# Binder side chains against a Phycisphaerae four helix bundle protein

The target is Four helix bundle protein, from Phycisphaerae.

Target sequence: MARGRLKPEFLERAESFSDRCVAVAEQLAADGRFLRIVEQLAAAGSSVGANLAEADEAMSTKDFRKCLAIATKELAETRFWLRLCIRRKWVPEGRLSSLLEELTEIKTIVGSILKGTQWESTKKPARSFTGRPIRETQSNARPAMESRRTSDLAI

Starting binder, 90 residues: MSEEEIIARRKFIQGVLIILFRIKRKQGISSGDPEFNDILKSISKFAKEKLFSKSSLDELLKKFKKLAKNDEATIKELDKLFDEFKKKSS

Backbone model:
């Protein structure tokens, strides 16, 4: 029995996040703010949940990575619009702080999953006949430190 | 590695990050906290490894429990998550 590629709890959080972004957009529209910005926030915010739902049902690792990459881009755009709302004082910063925290967490989780898929696509088992034997190790005790990846997660 | 193992690994990464951020919120831990960031870095390393050691997982769980302090519900959730992942990886 096939299961989805993402945890149900994470999908629920992504859907709730998208709903909250749409709610902010609805408030902006009710307040008479610029329709273009309202539309862009609603589109970017809702696309996060939609792309993660699509990733959950992806038929291949390639499609899964594509959905995650799109979700990452939509999260970055949503963050820009939410921060713009704060800078313009269109929404009290206190109302958006928990939404921006959730955005950061979702983006971190998506980024970590996406980084994990890199070795799946670039390293395949050796060929079968004249090549070197395929080596199998059950554990790799302590990998070398990777300074660049730490920097990516800190952002 | 089978597709099922890959999916289990991705779900494990999701689960540990969800719990980590929950601890951060519950305790008011700053983004610059060295213990929080050490765990985050350990998860990132685990995500990038093709293979992992059971001692690495045990050490990660120990760090999590230290960060969680007396939060018994979170500690139980961590134990369950790590046990389920270890079963699928063996």
């Amino acid at each position: 029995m096939a299961r989805g590629r993402l945890k149900p709890e994470f999908l629920e959080r992504a859907e709730s996040f998208s709903d909250r972004c749409v709610a902010v957009a609805e408030q902006l529209a009710a307040d008479g703010r610029f329709l273009r910005i309202v539309e862009q926030l609603a589109a970017a915010g809702s696309s996060v949940g939609a792309n993660l739902a699509e990733a959950d049902e992806a038929m291949s690792t390639k499609d899964f990575r594509k959905c995650l990459a799109i979700a990452t881009k939509e999260l970055a755009e949503t963050r820009f619009w939410l921060r713009l709302c704060i800078r313009r004082k269109w929404v009290p910063e206190g109302r958006l702080s928990s939404l921006l925290e959730e955005l950061t967490e979702i983006k971190t989780i998506v980024g970590s999953i996406l980084k994990g898929t890199q070795w799946e696509s670039t390293k395949k088992p050796a060929r079968s006949f004249t090549g070197r034997p395929i080596r199998e190790t059950q554990s790799n005790a302590r990998p070398a430190m990777e300074s660049r990846r730490t920097s990516d997660l800190a952002i | 590695m089978s597709e099922e193992e890959i999916i289990a690994r991705r779900k494990f990464i999701q689960g540990v990050l969800i719990i980590l951020f929950r601890i951060k919120r519950k305790q008011g831990i700053s983004s610059g906290d060295p213990e929080f960031n050490d765990i985050l870095k350990s998860i990132s390393k685990f995500a990038k490894e093709k293979l992992f050691s059971k001692s690495s997982l045990d050490e990660l769980l120990k760090k999590f429990k230290k960060l969680a302090k007396n939060d018994e519900a979170t500690i139980k959730e961590l134990d369950k998550l790590f046990d389920e992942f270890k079963k699928k990886s063996s």

Everything below, structures and binding effects alike, is computational inference, not observation.

## The loop by Trp119, and Gly15 on helix 1

The first mutant is K50R. Lys50 sits in a binder loop, where it packs against the target's Trp119. After this swap, the predicted affinity for the target is lower, so the starting design stays the parent. Arg50 still packs on Trp119, but the pose shifts and the binder's Lys11 loses its packing on the target's Leu6. Since the direct contact survives, the contacts don't fully explain the drop.

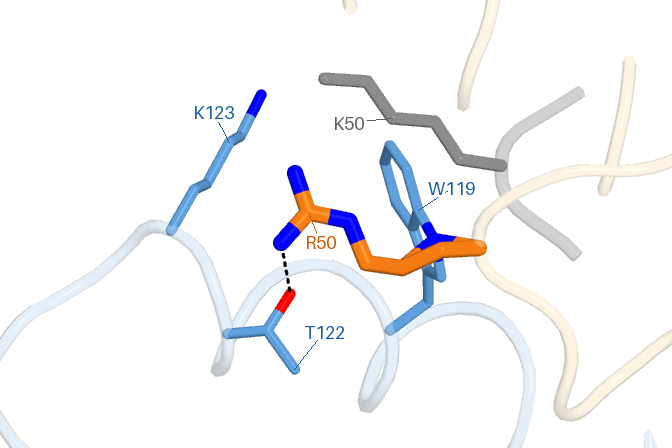
K50R in the binder loop, with the old side chain in gray, the new one in orange and the target's Trp119, Thr122 and Lys123 in blue. Throughout, dashed lines are the polar contacts of just the one model drawn; a bond that most other predictions lack is treated as absent in the text.

Next is G15W, in the middle of binder helix 1. Gly15 has only a glancing contact with the target's Lys7. Here the swap is predicted to lower binding by a large margin, and the parent is unchanged. The model doesn't settle on a trustworthy arrangement for this mutant, so there are no new contacts to interpret. The likely problem is size: a large aromatic side chain replaces one that takes up almost no room.

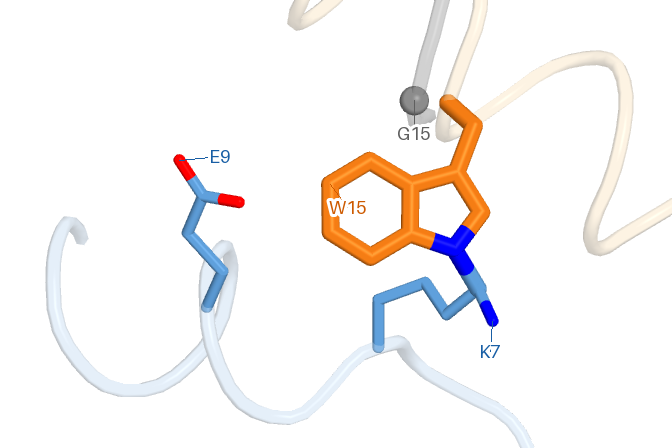
G15W on binder helix 1, with the target's Lys7 and Glu9.

The next mutant is E49S, in the loop right beside Lys50. Glu49 just grazes the target's Trp119. E49S predicted binding outlook: likely positive, and by a large margin, so this mutant becomes the parent. Ser49 only grazes Trp119 too. The changes are elsewhere: the binder's Arg9 side chain now hydrogen-bonds to the backbone of the target's Gly116, and Ile13 packs on Ile113. In exchange, Ile7 loses Arg5 and Lys11 loses Leu6. Those gains may contribute, but nothing at position 49 itself accounts for the size of the effect.

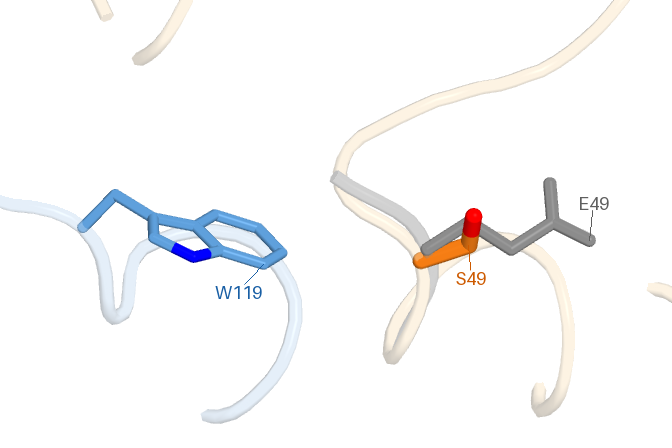
E49S beside the target's Trp119, with the old binder laid onto the new pose.

## Helix 1, from Met1 to Arg25

The next mutant carries two swaps, L17S and R25F. In the parent, Leu17 packs on the target's Thr108 and Ile109, while Arg25 makes a salt bridge with Glu105 despite having Arg13's like charge nearby. Against the target, the pair makes for a much worse binder by prediction, and the parent stays. Ser17 keeps only Ile109, and Phe25 has no steady contact. The likely reason is lost greasy packing together with a lost charge pair, but the two swaps came together, so their shares can't be separated.

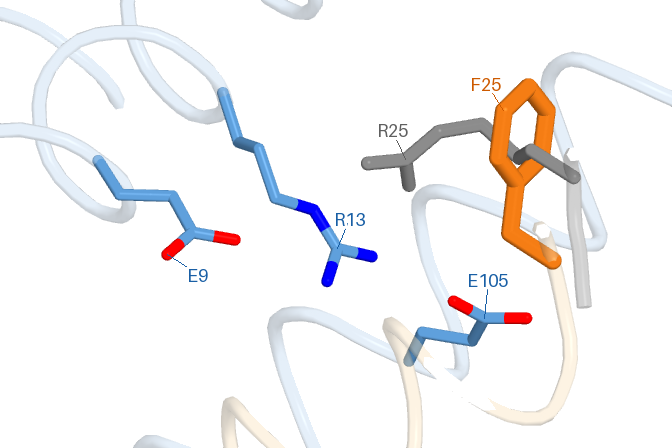
R25F on binder helix 1, with the target's Glu9, Arg13 and Glu105.

Another double follows: M1T and R22H. Met1 packs on the target's Trp119, and its backbone hydrogen-bonds to Thr122. Arg22 forms a salt bridge with Glu9. After both swaps, the predicted affinity is far lower, and the parent stays. Neither new residue keeps a steady target contact. Arg10 picks up a hydrogen bond to Thr61, but Arg9 loses its bond to the Gly116 backbone and Ile18 no longer packs on Glu9. Losing contacts at both ends of the helix is a plausible cause, though again the blame can't be divided.

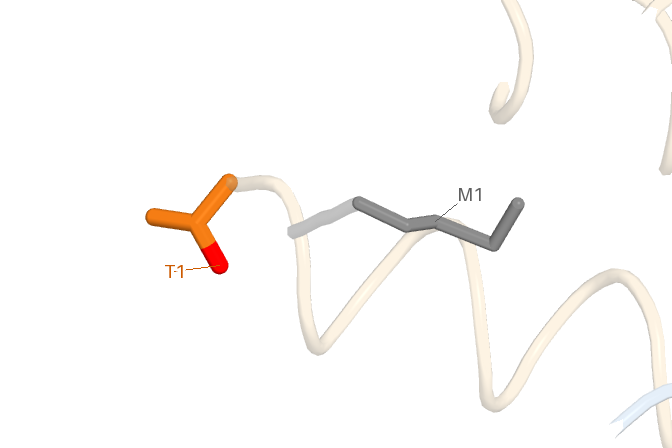
M1T at the start of the binder, with the old binder laid onto the new pose and no target residue close enough to draw.

Then comes I6K. Ile6, near the start of helix 1, packs on the target's Thr117, Glu120 and Ser121. Here the swap is predicted to lower binding sharply, so the parent doesn't change. Lys6 packs only on Glu120, and Met1 loses Trp119. A charged side chain is probably a poor replacement for a compact hydrophobic one here, even with an acidic residue beside it.

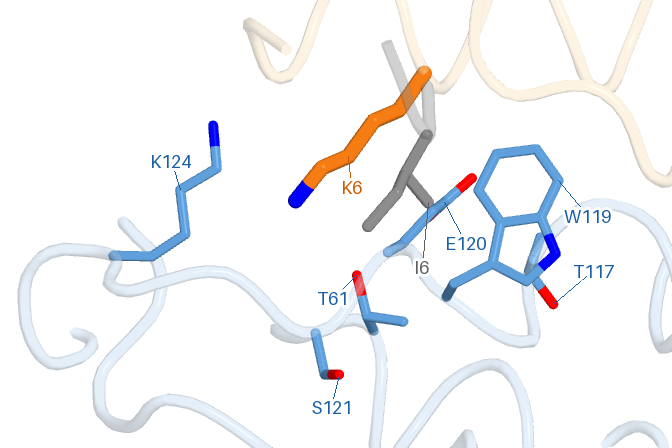
I6K on binder helix 1, with the target's Thr61, Thr117, Trp119, Glu120, Ser121 and Lys124.

## Lys50 again, then helix 4

K50G returns to the loop. In the current parent, Lys50 still packs on the target's Trp119. K50G predicted binding outlook: likely negative, strongly so, and the parent stays. Gly50 only brushes Trp119, and Ile13 loses its packing on Ile113. The simplest inference is that glycine has no side chain with which to cover the tryptophan.

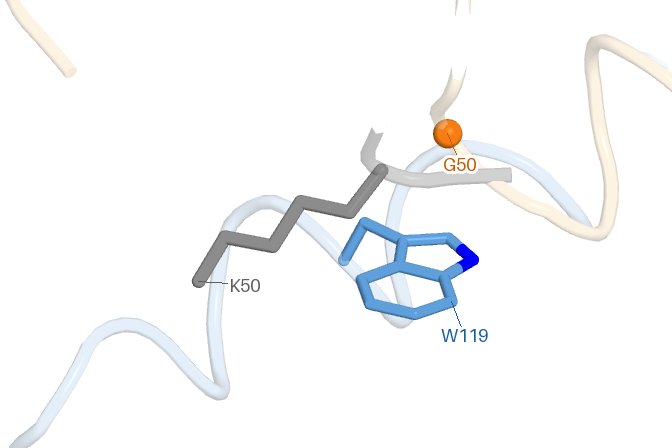
K50G beside the target's Trp119, with the old binder laid onto the new pose.

F82K moves to binder helix 4, where Phe82 has no steady contact with the target. Against the target, this swap makes for a much worse binder by prediction, and the parent remains in place. Lys82 doesn't touch the target either, but the pose shifts. Met1 and Arg9 both lose Trp119, Arg9 also loses the Gly116 backbone, and the binder's Glu77 ends up near the target's Glu9, acid against acid. Those are knock-on changes; the contacts don't show why position 82 sets them off.

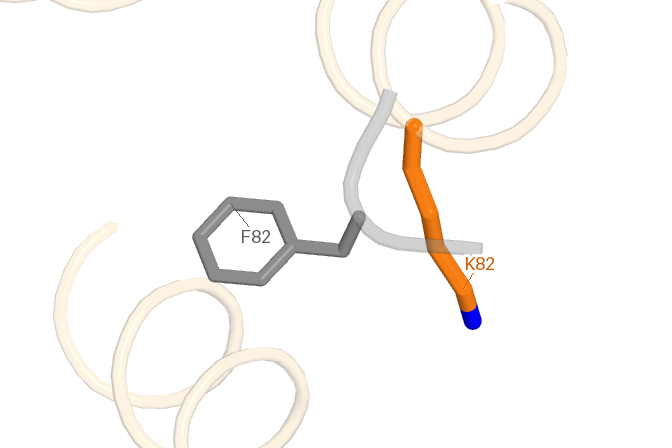
F82K on binder helix 4, with no target residue close enough to draw.

## The second half of helix 1

The F21I mutant changes a residue that packs on the target's Glu105, Thr108 and Ile109. After this swap, the predicted affinity is far lower, and the parent stays. The model gives no reliable pose, so the new contacts can't be read. Isoleucine is smaller and not aromatic, so it probably fills this spot less well than phenylalanine.

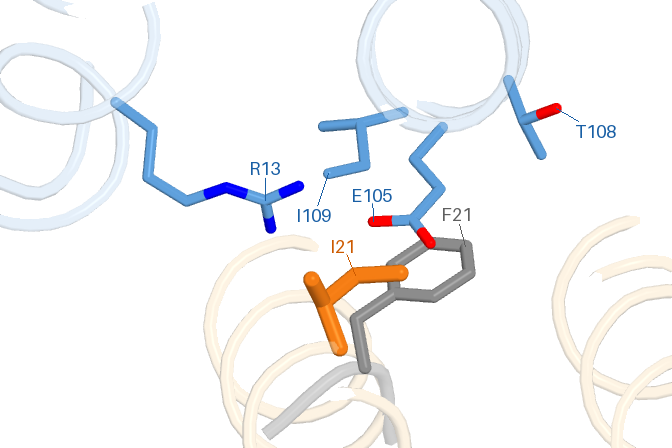
F21I on binder helix 1, with the target's Arg13, Glu105, Thr108 and Ile109.

In I18L, the residue being replaced packs on the target's Lys7 and Glu9. Here the swap is predicted to raise binding, and this mutant becomes the new parent. Leu18 keeps both contacts and adds Phe10 and Ile109. The two side chains are equally greasy and the same size, so the difference is probably one of shape: leucine's branching seems to suit this hydrophobic patch better.

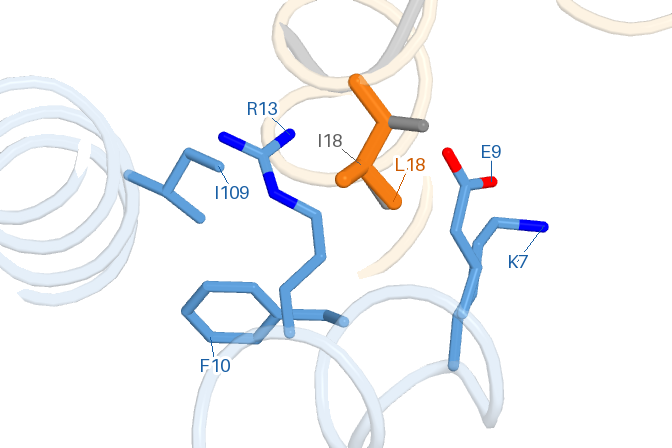
I18L with the target's Lys7, Glu9, Phe10, Arg13 and Ile109, and the old binder laid onto the new pose.

R22V tests position 22 on its own. Arg22 has its salt bridge with the target's Glu9. R22V predicted binding outlook: likely negative, by a wide margin, so the parent stays. Val22 has no steady contact and the pose shifts. Glu3 gains a salt bridge with Arg5, Arg10 gains one with Glu120, and Ile7 packs on Arg5, while Ile6 loses Thr117 and Ser121 and the backbone of Glu3 loses its hydrogen bond to Ser121. The new charge pairs don't appear to make up for the losses, and valine can't pair with Glu9.

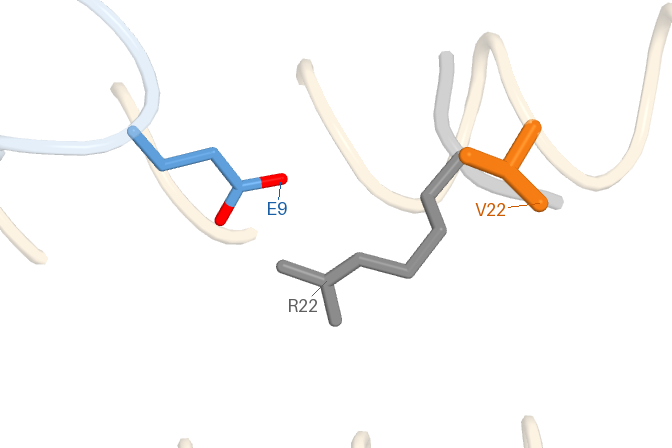
R22V on binder helix 1, with the target's Glu9.

## Ile6 and the loop, on the newer parent

I6K comes up again, now with Leu18 in the background. Ile6 packs on the target's Thr117 and Ser121. Against the target, the swap makes for a worse binder by prediction, and the parent is kept. Lys6 packs on Glu120 instead. Arg10 gains a salt bridge with Glu120 and Lys11 bonds to the Gly4 backbone, but Arg9 loses Trp119 and Glu3's backbone loses Ser121. The same inference holds as before: this spot seems to prefer a hydrophobic side chain to a charged one.

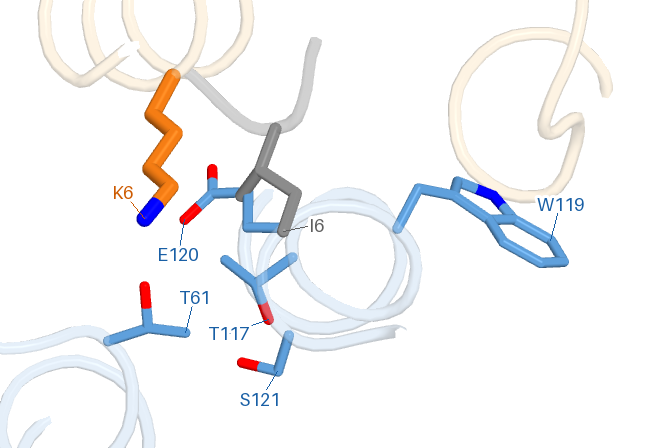
I6K in the newer parent, with the target's Thr61, Thr117, Trp119, Glu120 and Ser121.

S49G revisits the loop, where Ser49 grazes the target's Trp119. After this swap, the predicted affinity is lower, and the parent stays. Gly49 grazes Trp119 just the same, but the pose shifts. Glu3 and Arg9 gain salt bridges with Arg5 and Glu120, while Ile6 loses Thr117 and Ser121. The local contact again explains little. One possibility is that glycine makes the loop more flexible.

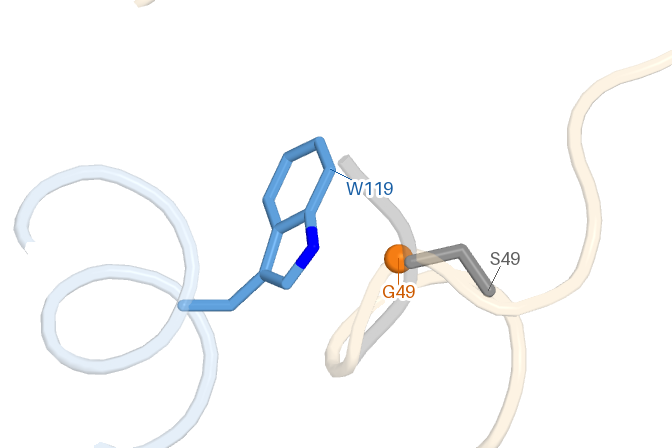
S49G beside the target's Trp119, with the old binder laid onto the new pose.

## Around Arg5 and Lys7

The next double is R10K with R22H. Arg10 packs on the target's Arg5 and Phe64 and hydrogen-bonds to the Arg5 backbone, despite the like charge. Arg22 holds Glu9. Here the pair is predicted to lower binding, so the parent doesn't change. Lys10 keeps Phe64, adds Ile113 and forms a salt bridge with Glu120, but His22 has no steady contact and Ile6 trades Thr117 and Ser121 for Glu120. Losing the Glu9 salt bridge is a likely factor; what R10K does alone remains open.

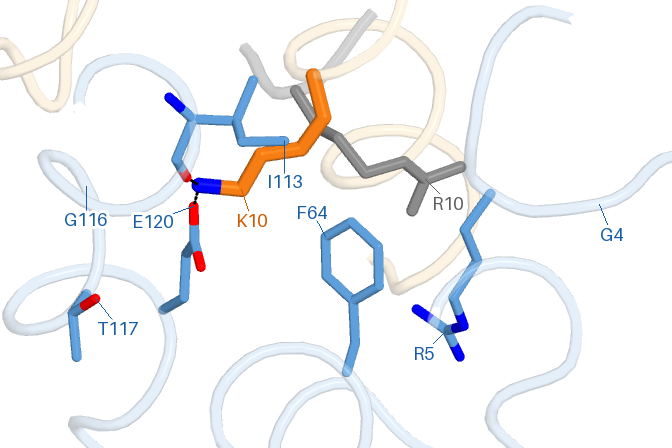
R10K on binder helix 1, with the target's Gly4, Arg5, Phe64, Ile113, Gly116, Thr117 and Glu120.

The last mutant pairs I7E with K11L. In the parent, neither Ile7 nor Lys11 has a steady target contact. I7E plus K11L predicted binding outlook: likely positive, and the double mutant becomes the parent. Glu7 still touches nothing steadily, and Leu11 just grazes Arg5 and Lys7. Elsewhere, Glu3 hydrogen-bonds to and packs on Ser121, and Gln14 bonds to the Arg5 backbone, while Arg9 loses Trp119 and Ile13 loses Gly116. Less positive charge facing a basic patch may help, but the swaps aren't separated.

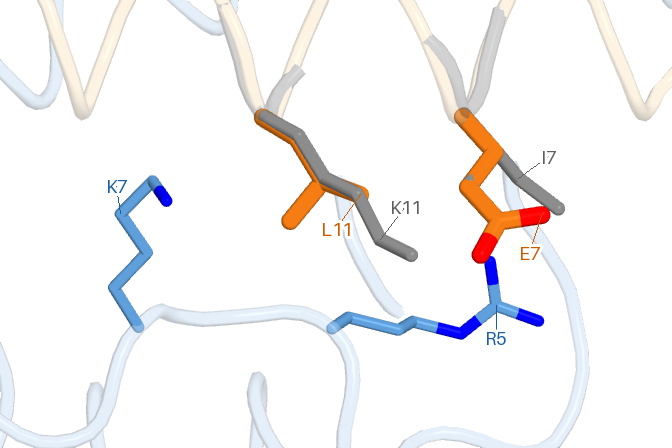
I7E and K11L near the target's Arg5 and Lys7, with the old binder laid onto the new pose.

## The best design, and what this target wants

That last parent is the best overall, predicted to bind far better than the start. It carries I7E, K11L, I18L and E49S.

Final binder: MSEEEIEARRLFIQGVLLILFRIKRKQGISSGDPEFNDILKSISKFAKSKLFSKSSLDELLKKFKKLAKNDEATIKELDKLFDEFKKKSS

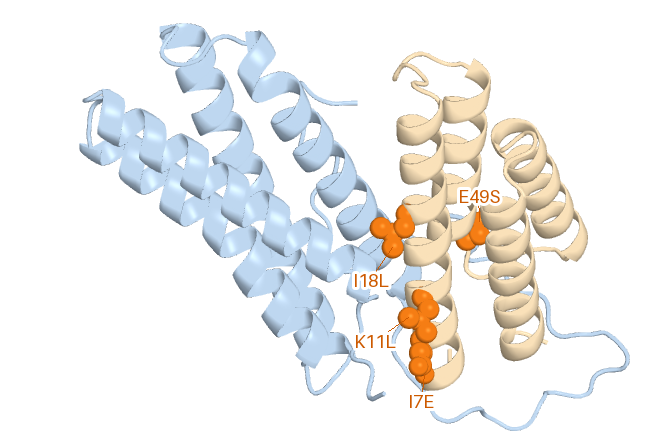
The whole final complex, target in pale blue and binder in pale orange, with side chains that differ from the start shown as orange spheres.

The predictions favor a helix 1 with a greasy stripe and charges placed beside it. Ile6 should stay hydrophobic against Thr117 and Ser121; lysine is predicted to do worse there in both parents. Leucine beats isoleucine at 18, by Phe10 and Ile109. Phe21 wants to stay large and aromatic by Glu105, Thr108 and Ile109. Leu17 packs on Thr108 and Ile109, so keeping it is sensible, though it was only changed alongside Arg25.

For charge, keep Arg22 opposite Glu9: valine alone is predicted to cost a lot, and both doubles with histidine also fall. Arg25 pairs with Glu105, but its own weight is untested. Avoid bulk at Gly15.

In the loop, Lys50 is favored over both arginine and glycine beside Trp119, and in the final model it also pairs with Glu136. Serine at 49 is favored over glutamate and glycine, for reasons the contacts don't settle. Met1 covers Trp119 too, though its swap came with another. Finally, leave Phe82 alone: a residue can matter to the prediction without touching the target.